Nanobody designs against a GIY-YIG catalytic domain-containing protein from Flavobacteriales

Target sequence: MNEIFKPENFKSLKDLDECKLNFAGIYALRIMDISSFPLQLRSEIEDKKSSIIYIGKASKNLGKRLEEECRGKSHGTFFRGIGALINFKPPKGSLIGKANSNNYKFSSIDSAKIINWMNDNLQFDYLKVEKNIDFIEKDLIKHFEPILNTTHNPKKSKYLALLRKECINIALE

Starting nanobody, numbered sequentially like the target: QVQLQESGGGLVQAGGSLRLSCAASGSISSIILMGWYRQAPGKQREFVAISWVFGDKYAGSVKGRFTISRDNAKNTVYLQMNSLEPEDTAVYYCNVIHLRNSYWGQGTQVTVSA

Computed backbone of the complex, before any changes:
């Protein structure tokens, strides 16, 4: 049954109201039109089962997690992945002398552009799940093979991995 | 809206068997996952078994003794509990994910006497 995270049930990310999602669960992000991605990534997507690009979880507050991921409150793995995919780079040398050499941030101006791009091009859906969130998330990632998930995803994007490395190198220049 | 009704609990001697049922009713269109959890007095609710599109999964403590199964025509999930031990004594709860929402039953008591 392909009834989980059906495209017609997704809502625009710009319509996210985090206060209405104050519960534990699993979220999915999908791309509305794959032509919004660079050509190299599209060739990897053409063999994928769905337009879902990321699956994540929240053990307590799904709305707050989505806000953190999609509105630039932190520059986590997902946010950095999107920024890299749409050709943003962190400031040169911004990680020099820092203990965490992989956790660069984009500039404030570029972050705003990344957020606007996500609002225009991404949709979300969710499942309310109180128990066993970790293995439910793992099974969903194995099934949908979302291109932006790196953990638990045997078919993660090689092109995205190159872009992430470029961003790290620039941040360390 | 989905309502859940568990049945089949009761008192049984150690080594015995019970079969729990949970029927879902109401506006049913797409049941994603059906499962069983249990809560012993003074303890947190713990996972027992789930059945969904990626197969059946069991807690280690019940694997080999308990079997989950579904009758999709009746929107019902079953838990066959064999070789019951006093440590299996708990209130057993049905859980269903329908569309986006999680639903819980009221629970059914299972008591295993030594």
């Amino acid at each position: 049954m392909n009834e989980i995270f059906k495209p017609e049930n997704f809502k625009s990310l710009k319509d996210l109201d985090e206060c209405k999602l104050n519960f534990a669960g699993i979220y999915a992000l999908r791309i509305m039109d794959i032509s919004s991605f660079p050509l190299q990534l599209r060739s990897e997507i053409e063999d994928k089962k769905s337009s879902i690009i990321y699956i994540g979880k929240a053990s307590k507050n799904l709305g707050k997690r989505l806000e953190e991921e999609c509105r630039g409150k932190s520059h986590g793995t997902f946010f950095r992945g999107i920024g890299a995919l749409i050709n943003f780079k962190p400031p040169k040398g911004s990680l020099i002398g820092k203990a965490n050499s992989n956790n660069y941030k984009f500039s404030s101006i570029d972050s705003a552009k990344i957020i606007n791009w996500m609002n225009d091009n991404l949709q979300f859906d969710y499942l309310k799940v109180e128990k066993n969130i970790d293995f439910i998330e793992k099974d969903l990632i194995k099934h949908f093979e979302p291109i932006l998930n790196t953990t638990h995803n045997p078919k993660k994007s090689k092109y995205l991995a190159l872009l992430r490395k470029e961003c790290i190198n620039i941040a360390l220049e | 809206q989905v309502q859940l009704q568990e049945s089949g609990g009761g008192l049984v001697q150690a080594g015995g068997s019970l079969r729990l049922s949970c029927a879902a009713s109401g506006s049913i269109s797409s049941i994603i996952l059906m499962g069983w959890y249990r809560q012993a007095p003074g303890k947190q609710r713990e996972f027992v078994a789930i059945s969904w599109v990626f197969g059946d999964k069991y807690a280690g403590s019940v694997k080999g003794r308990f079997t989950i199964s579904r009758d999709n025509a009746k929107n019902t999930v079953y838990l066959q509990m064999n070789s019951l031990e006093p440590e299996d004594t708990a209130v057993y709860y049905c859980n269903v994910i329908h569309l986006r929402n999680s639903y819980w039953g009221q629970g059914t008591q299972v008591t295993v006497s030594a």

Every structure and binding outcome here is a prediction, with no laboratory measurement behind it.

1. The starting binder is the first baseline. Its Leu33 (CDR1) rests on target Ile136, while Ser102 (CDR3) touches target Lys128 and hydrogen-bonds to Glu130. What do p.Leu33Phe and p.Ser102Arg do together? Computed binding goes down sharply, and the model cannot place the binder reliably. Both new side chains are bulkier and may crowd the interface, but neither can be blamed individually.

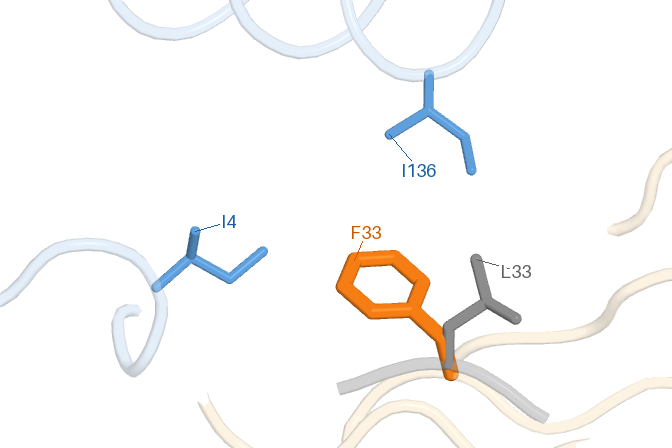
The p.Leu33Phe swap overlaid on the baseline pose near target Ile4 and Ile136, with the old side chain gray, the new one orange and target residues blue. These views use one predicted model apiece and draw its polar contacts as dashes; some don't hold up in repeat predictions, and the text doesn't count them.

2. Binder Trp52 (CDR2) lies against target Ile136, Asp139 and Leu140, hydrogen-bonding to Asp139. Binder Arg100 (CDR3) forms a salt bridge with target Asp125, touches Tyr126 and bonds to the backbones of Asn9 and Lys128. How does p.Trp52Asn with p.Arg100Thr fare? The predicted loss is large, with no dependable pose. Shrinking two well-connected residues at once probably removes too much support.

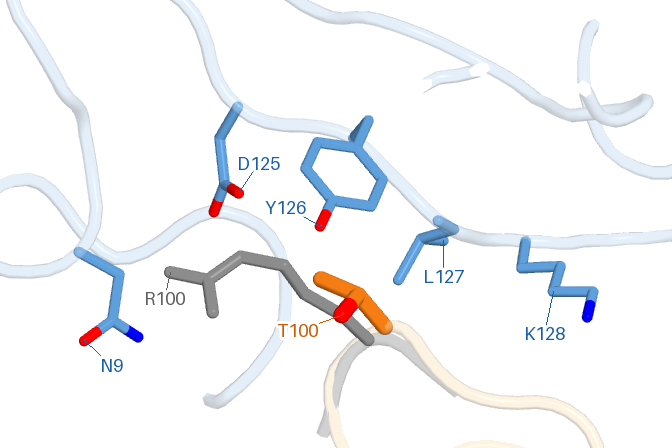
The p.Arg100Thr swap overlaid on the baseline pose, with target Asn9, Asp125, Tyr126 and Lys128.

3. Binder Phe54 (CDR2) meets the target helix at Leu140 and His143, and binder Leu33 meets it at Ile136. What follows from p.Leu33Lys and p.Phe54Lys? This design is much less likely to bind, by the model, and its placement is uncertain. Putting charges against a largely nonpolar patch is a plausible cause, though the swaps are not separated.

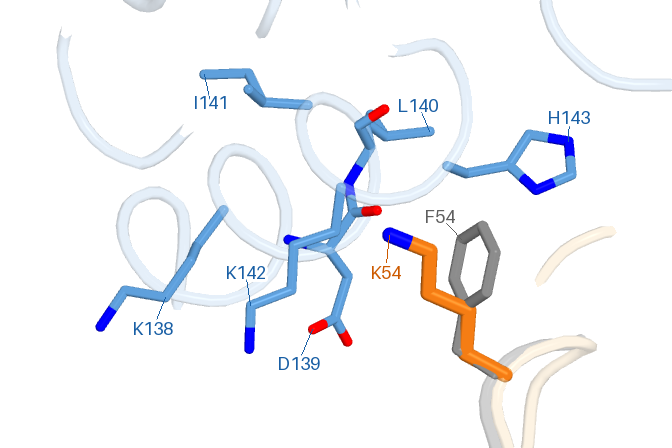
The p.Phe54Lys swap overlaid on the baseline pose, beside target residues Lys138 through His143.

4. What happens with p.Arg100Asn alone, at the binder residue that pairs with target Asp125 and reaches Asn9? Computed binding goes down, and no trustworthy pose emerges. Asparagine is shorter and neutral, so it cannot keep the salt bridge, and in this background perhaps nothing compensates.

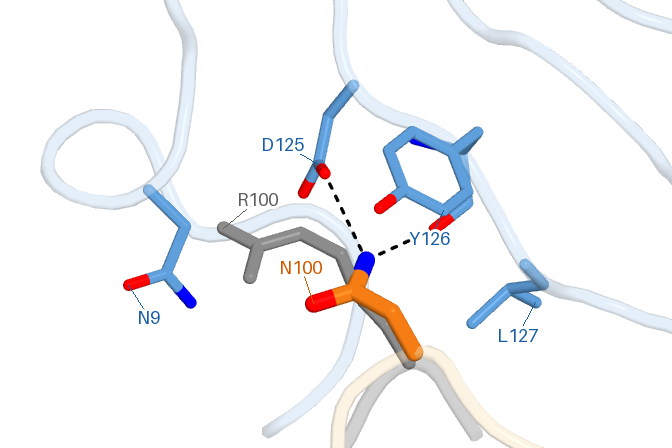
The p.Arg100Asn swap with target Asn9, Asp125, Tyr126 and Leu127.

5. Binder Leu99 (CDR3) only grazes target Leu127. What is the effect of p.Leu99Gln? It brings a predicted gain and becomes the baseline. Gln99 is just as peripheral, and binder Lys57 even loses its salt bridge with target Asp139, so the contacts do not explain the result. A polar side chain may simply suit a position with so little target to cover.

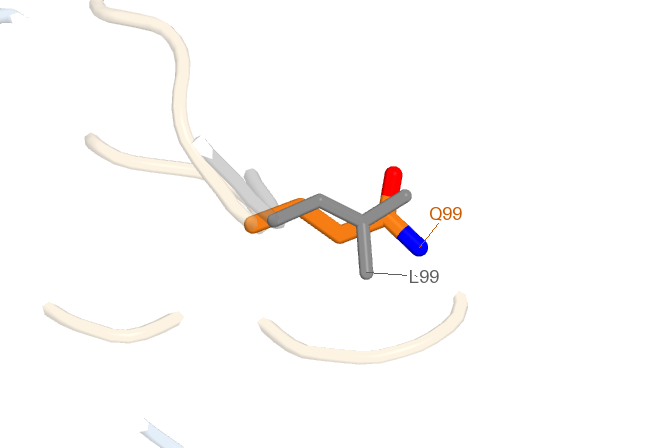
The p.Leu99Gln swap, with no target residue near enough to draw.

6. Binder Ser102 hydrogen-bonds to target Glu130. How does p.Ser102Lys compare with the baseline? Computed binding drops steeply, leaving the binder without a settled position. Although lysine could in principle pair with the glutamate, it may be too long here, and target Lys128 and Lys131 could repel it.

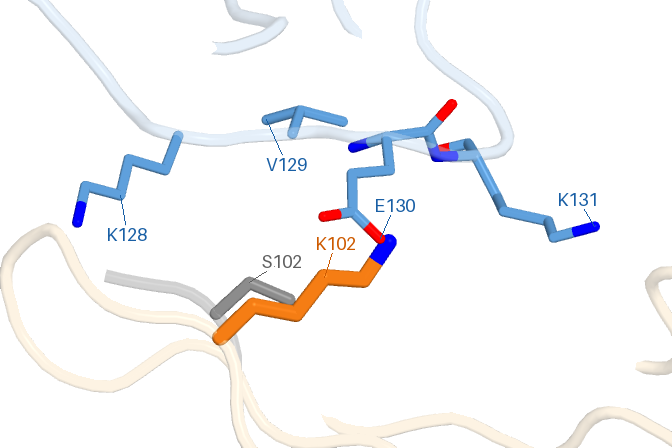
The p.Ser102Lys swap beside target Lys128, Val129, Glu130 and Lys131.

7. Binder Ile32 (CDR1) sits against Ile4, near the target's N-terminus. What does p.Ile32Thr do? The result is a large predicted loss and an unreliable pose. Threonine keeps the branched shape but is smaller and more polar, probably a poorer match for the target's isoleucine.

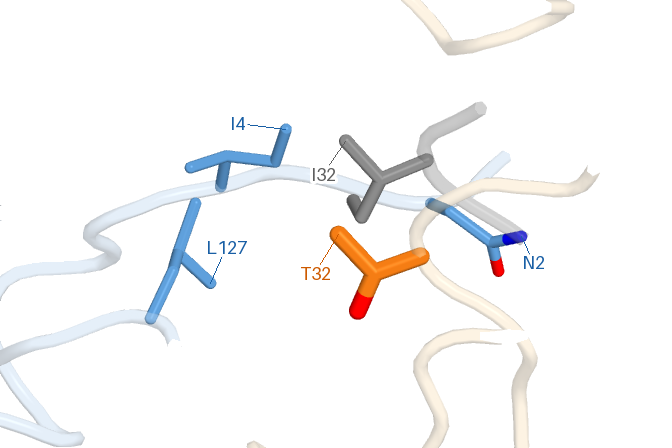
The p.Ile32Thr swap with target Asn2, Ile4 and Leu127.

8. Binder Ile97 (CDR3) brushes target Val129, and binder Ile32 still contacts target Ile4. What comes of p.Ile32Met with p.Ile97Glu? By the model, the binder is far less likely to bind, and it cannot be docked with confidence. A new charge near valine, a more flexible side chain at 32, or both could be responsible.

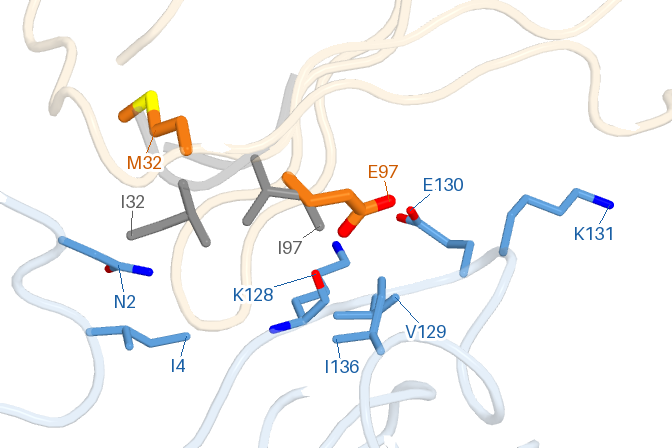
The p.Ile97Glu and p.Ile32Met swaps overlaid on the baseline pose, with target Ile4, Val129, Glu130 and Ile136.

9. Binder Val53 (CDR2) has no consistent target contact, while Arg100 holds target Asp125, Tyr126 and the backbones of Asn9 and Lys128. How do p.Val53Gln and p.Arg100Asn fare together? Computed binding goes up strongly, and both swaps enter the baseline. Gln53 lies against target Glu3 and Ile4 and bonds to the Ile4 backbone. Asn100 hydrogen-bonds to target Asp125 and the Tyr126 backbone, keeping the backbone link to Lys128. Binder Ile31 gains a backbone bond with target Asn2, while binder Leu33 leaves target Ile136. A firmer hold on the N-terminus may let asparagine work where it did not in design 4, but Gln99 is also present now, so Gln53 cannot take sole credit.

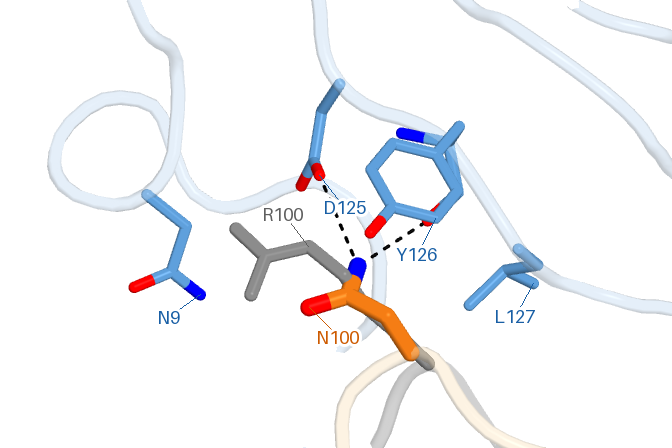
The p.Arg100Asn swap in this design, with target Asn9, Asp125, Tyr126 and Leu127.

10. In this baseline, binder Lys57 (CDR2) touches target Phe135 and again forms a salt bridge with Asp139, though it lies near the like-charged Lys142. What does p.Lys57Asn change? A large predicted loss follows. Asn57 hydrogen-bonds to target Asp139 but loses Phe135, and binder Asn100 lets go of target Asp125. Lysine's reach and charge seem to outweigh any repulsion.

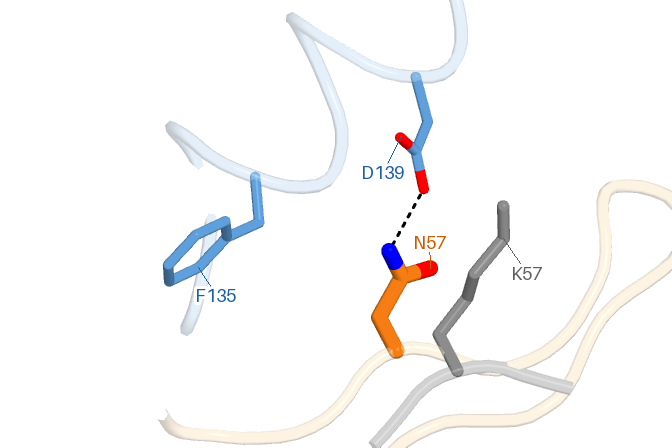
The p.Lys57Asn swap with target Phe135 and Asp139.

11. Binder Trp52 now touches target Ile4, Ile136, Asp139 and Leu140, and hydrogen-bonds to Asp139. What is the outcome of p.Trp52Tyr? The design is more likely to bind, by the model, and becomes the baseline. Tyr52 keeps only the bond to Asp139, but binder Ile50 gains contact with target Ile136, and binder Trp104 with target Glu130. The smaller ring may let the surfaces settle together while still donating a hydrogen bond.

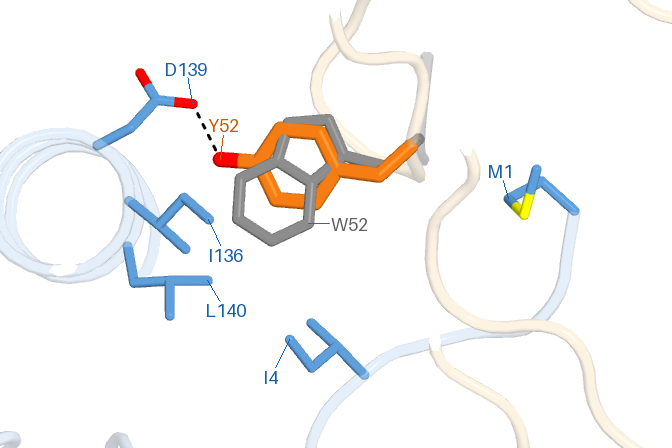
The p.Trp52Tyr swap with target Ile4, Ile136, Asp139 and Leu140.

12. Binder Ile32 still has target Ile4 as its partner. How does p.Ile32Tyr fare? Computed binding goes down. Tyr32 spreads across target Asn2, Glu3, Ile4 and Leu127, yet binder Trp104 no longer rests against target Glu130. The ring may nudge the binder out of position, so touching more of the target need not help.

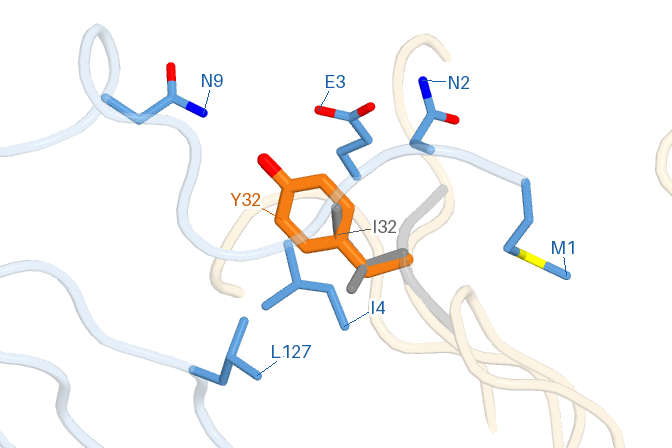
The p.Ile32Tyr swap with target Asn2, Glu3, Ile4 and Leu127.

13. Binder Ile97 lightly touches target Leu127, Lys128 and Val129. What about p.Ile97Leu? The model predicts a large loss. Leu97 presses on target Leu127, while binder Ser102 loses contact with target Lys128 and binder Trp104 slips off target Glu130. Moving the side chain's branch point probably disturbs how CDR3 lies along the target strand.

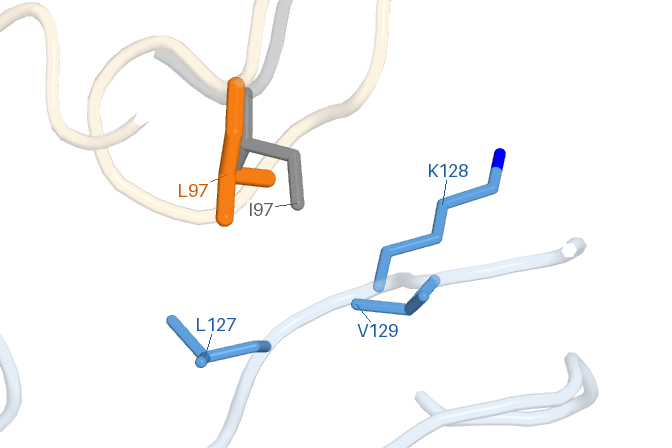
The p.Ile97Leu swap with target Leu127, Lys128 and Val129.

14. Binder Asn100 touches target Tyr126 and bonds to Asp125 and the backbones of Tyr126 and Lys128. What results from p.Asn100Leu? Computed binding falls a long way. Leu100 keeps the Tyr126 contact but none of the hydrogen bonds, and binder Ser102 and Trp104 lose contacts too. Leucine is similar in size, so the missing polar amide is the likely cause.

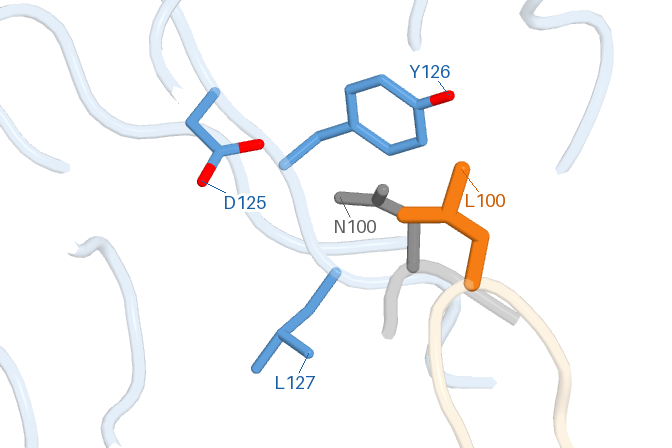
The p.Asn100Leu swap with target Asp125, Tyr126 and Leu127.

15. Binder Gln53 lies against target Glu3 and bonds to the backbone of Ile4. How does p.Gln53Pro compare? It is much less likely to bind, by the model. Pro53 touches target Ile4 without bonding to it. Some contacts appear elsewhere, but binder Phe54 loses target Phe144 and binder Arg70 loses target Met1. Proline cannot donate a hydrogen bond and may also reshape CDR2.

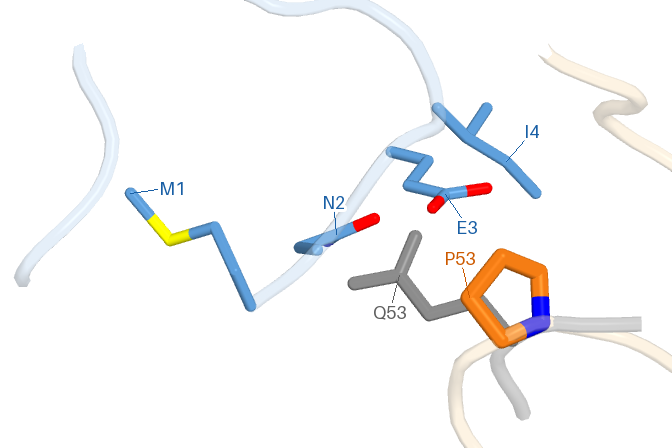
The p.Gln53Pro swap with target Met1, Asn2, Glu3 and Ile4.

16. Binder Ile31 (CDR1) hydrogen-bonds to target Asn2 through its own backbone. What does p.Ile31Ala do? The outcome is a predicted loss. Ala31 retains the backbone-to-backbone bond, but binder Asn100 loses its bonds to target Asp125, Tyr126 and Lys128. The isoleucine side chain may brace the binder's loops, an indirect role that its target contacts do not reveal.

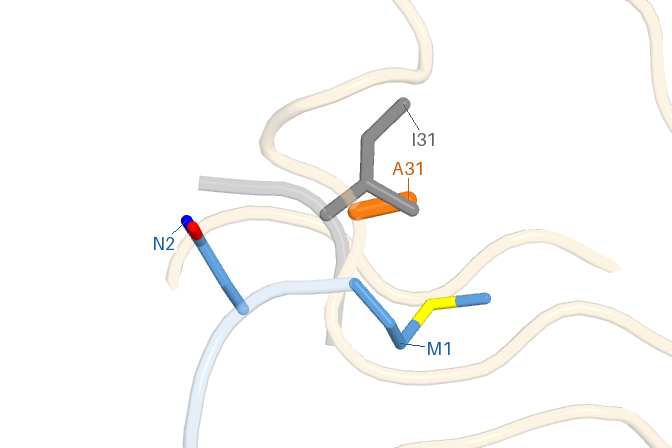
The p.Ile31Ala swap with target Met1 and Asn2.

17. Binder Ser102 touches target Lys128 and hydrogen-bonds to Glu130. What is the effect of p.Ser102Gln? Computed binding goes down sharply. Gln102 shifts to target Val129 and the Glu130 backbone, and binder Trp104 stops resting on Glu130. Since neutral glutamine fares poorly as lysine does, length seems a better explanation than charge alone.

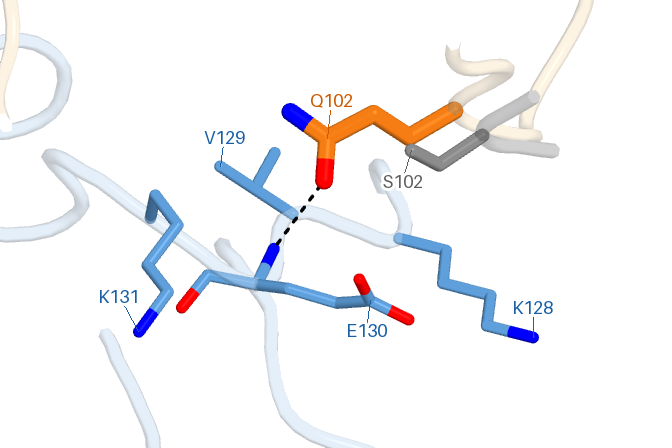
The p.Ser102Gln swap with target Lys128, Val129, Glu130 and Lys131.

The best overall is design 11, which carries p.Trp52Tyr, p.Val53Gln, p.Leu99Gln and p.Arg100Asn. Its modelled interface is confident, and its computed binding is far above that of the start.

Its sequence: QVQLQESGGGLVQAGGSLRLSCAASGSISSIILMGWYRQAPGKQREFVAISYQFGDKYAGSVKGRFTISRDNAKNTVYLQMNSLEPEDTAVYYCNVIHQNNSYWGQGTQVTVSA

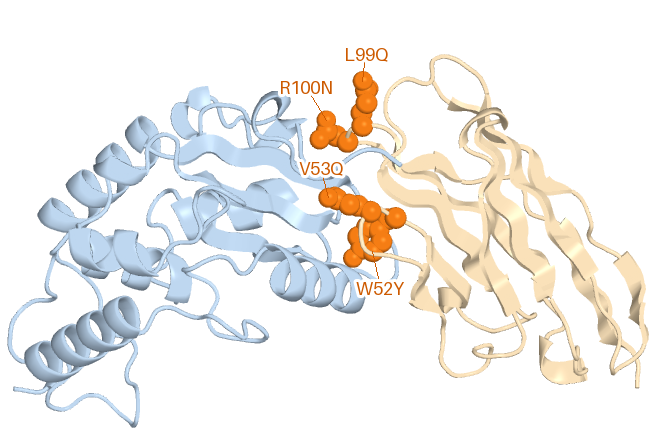
The final complex, with the target pale blue, the binder pale orange and side chains that differ from the start as orange spheres.

The predictions favor a binder that holds three parts of this target. At the target's N-terminus, they favor isoleucine at binder 31 and 32, contacting Asn2 and Ile4 respectively, and glutamine at 53 bonding to the Ile4 backbone. On the target helix, they favor tyrosine at binder 52 and lysine at 57, both engaging Asp139, with nonpolar Ile50 on target Ile136 and Phe54 on target Leu140, His143 and Phe144.

Along target Asp125 to Asn132, they favor a hydrogen-bonding side chain at binder 100 (asparagine, when accompanied by Gln53 and Gln99), isoleucine at 97 and a small serine at 102. Framework Tyr37, Phe47 and Trp104 of the binder cover the far end of that stretch, and peripheral position 99 does better with glutamine than leucine.

The model argues against long side chains at binder 102, leucine at 97 or 100, proline at 53, asparagine at 57, alanine at 31, threonine or tyrosine at 32, and paired lysines at 33 and 54.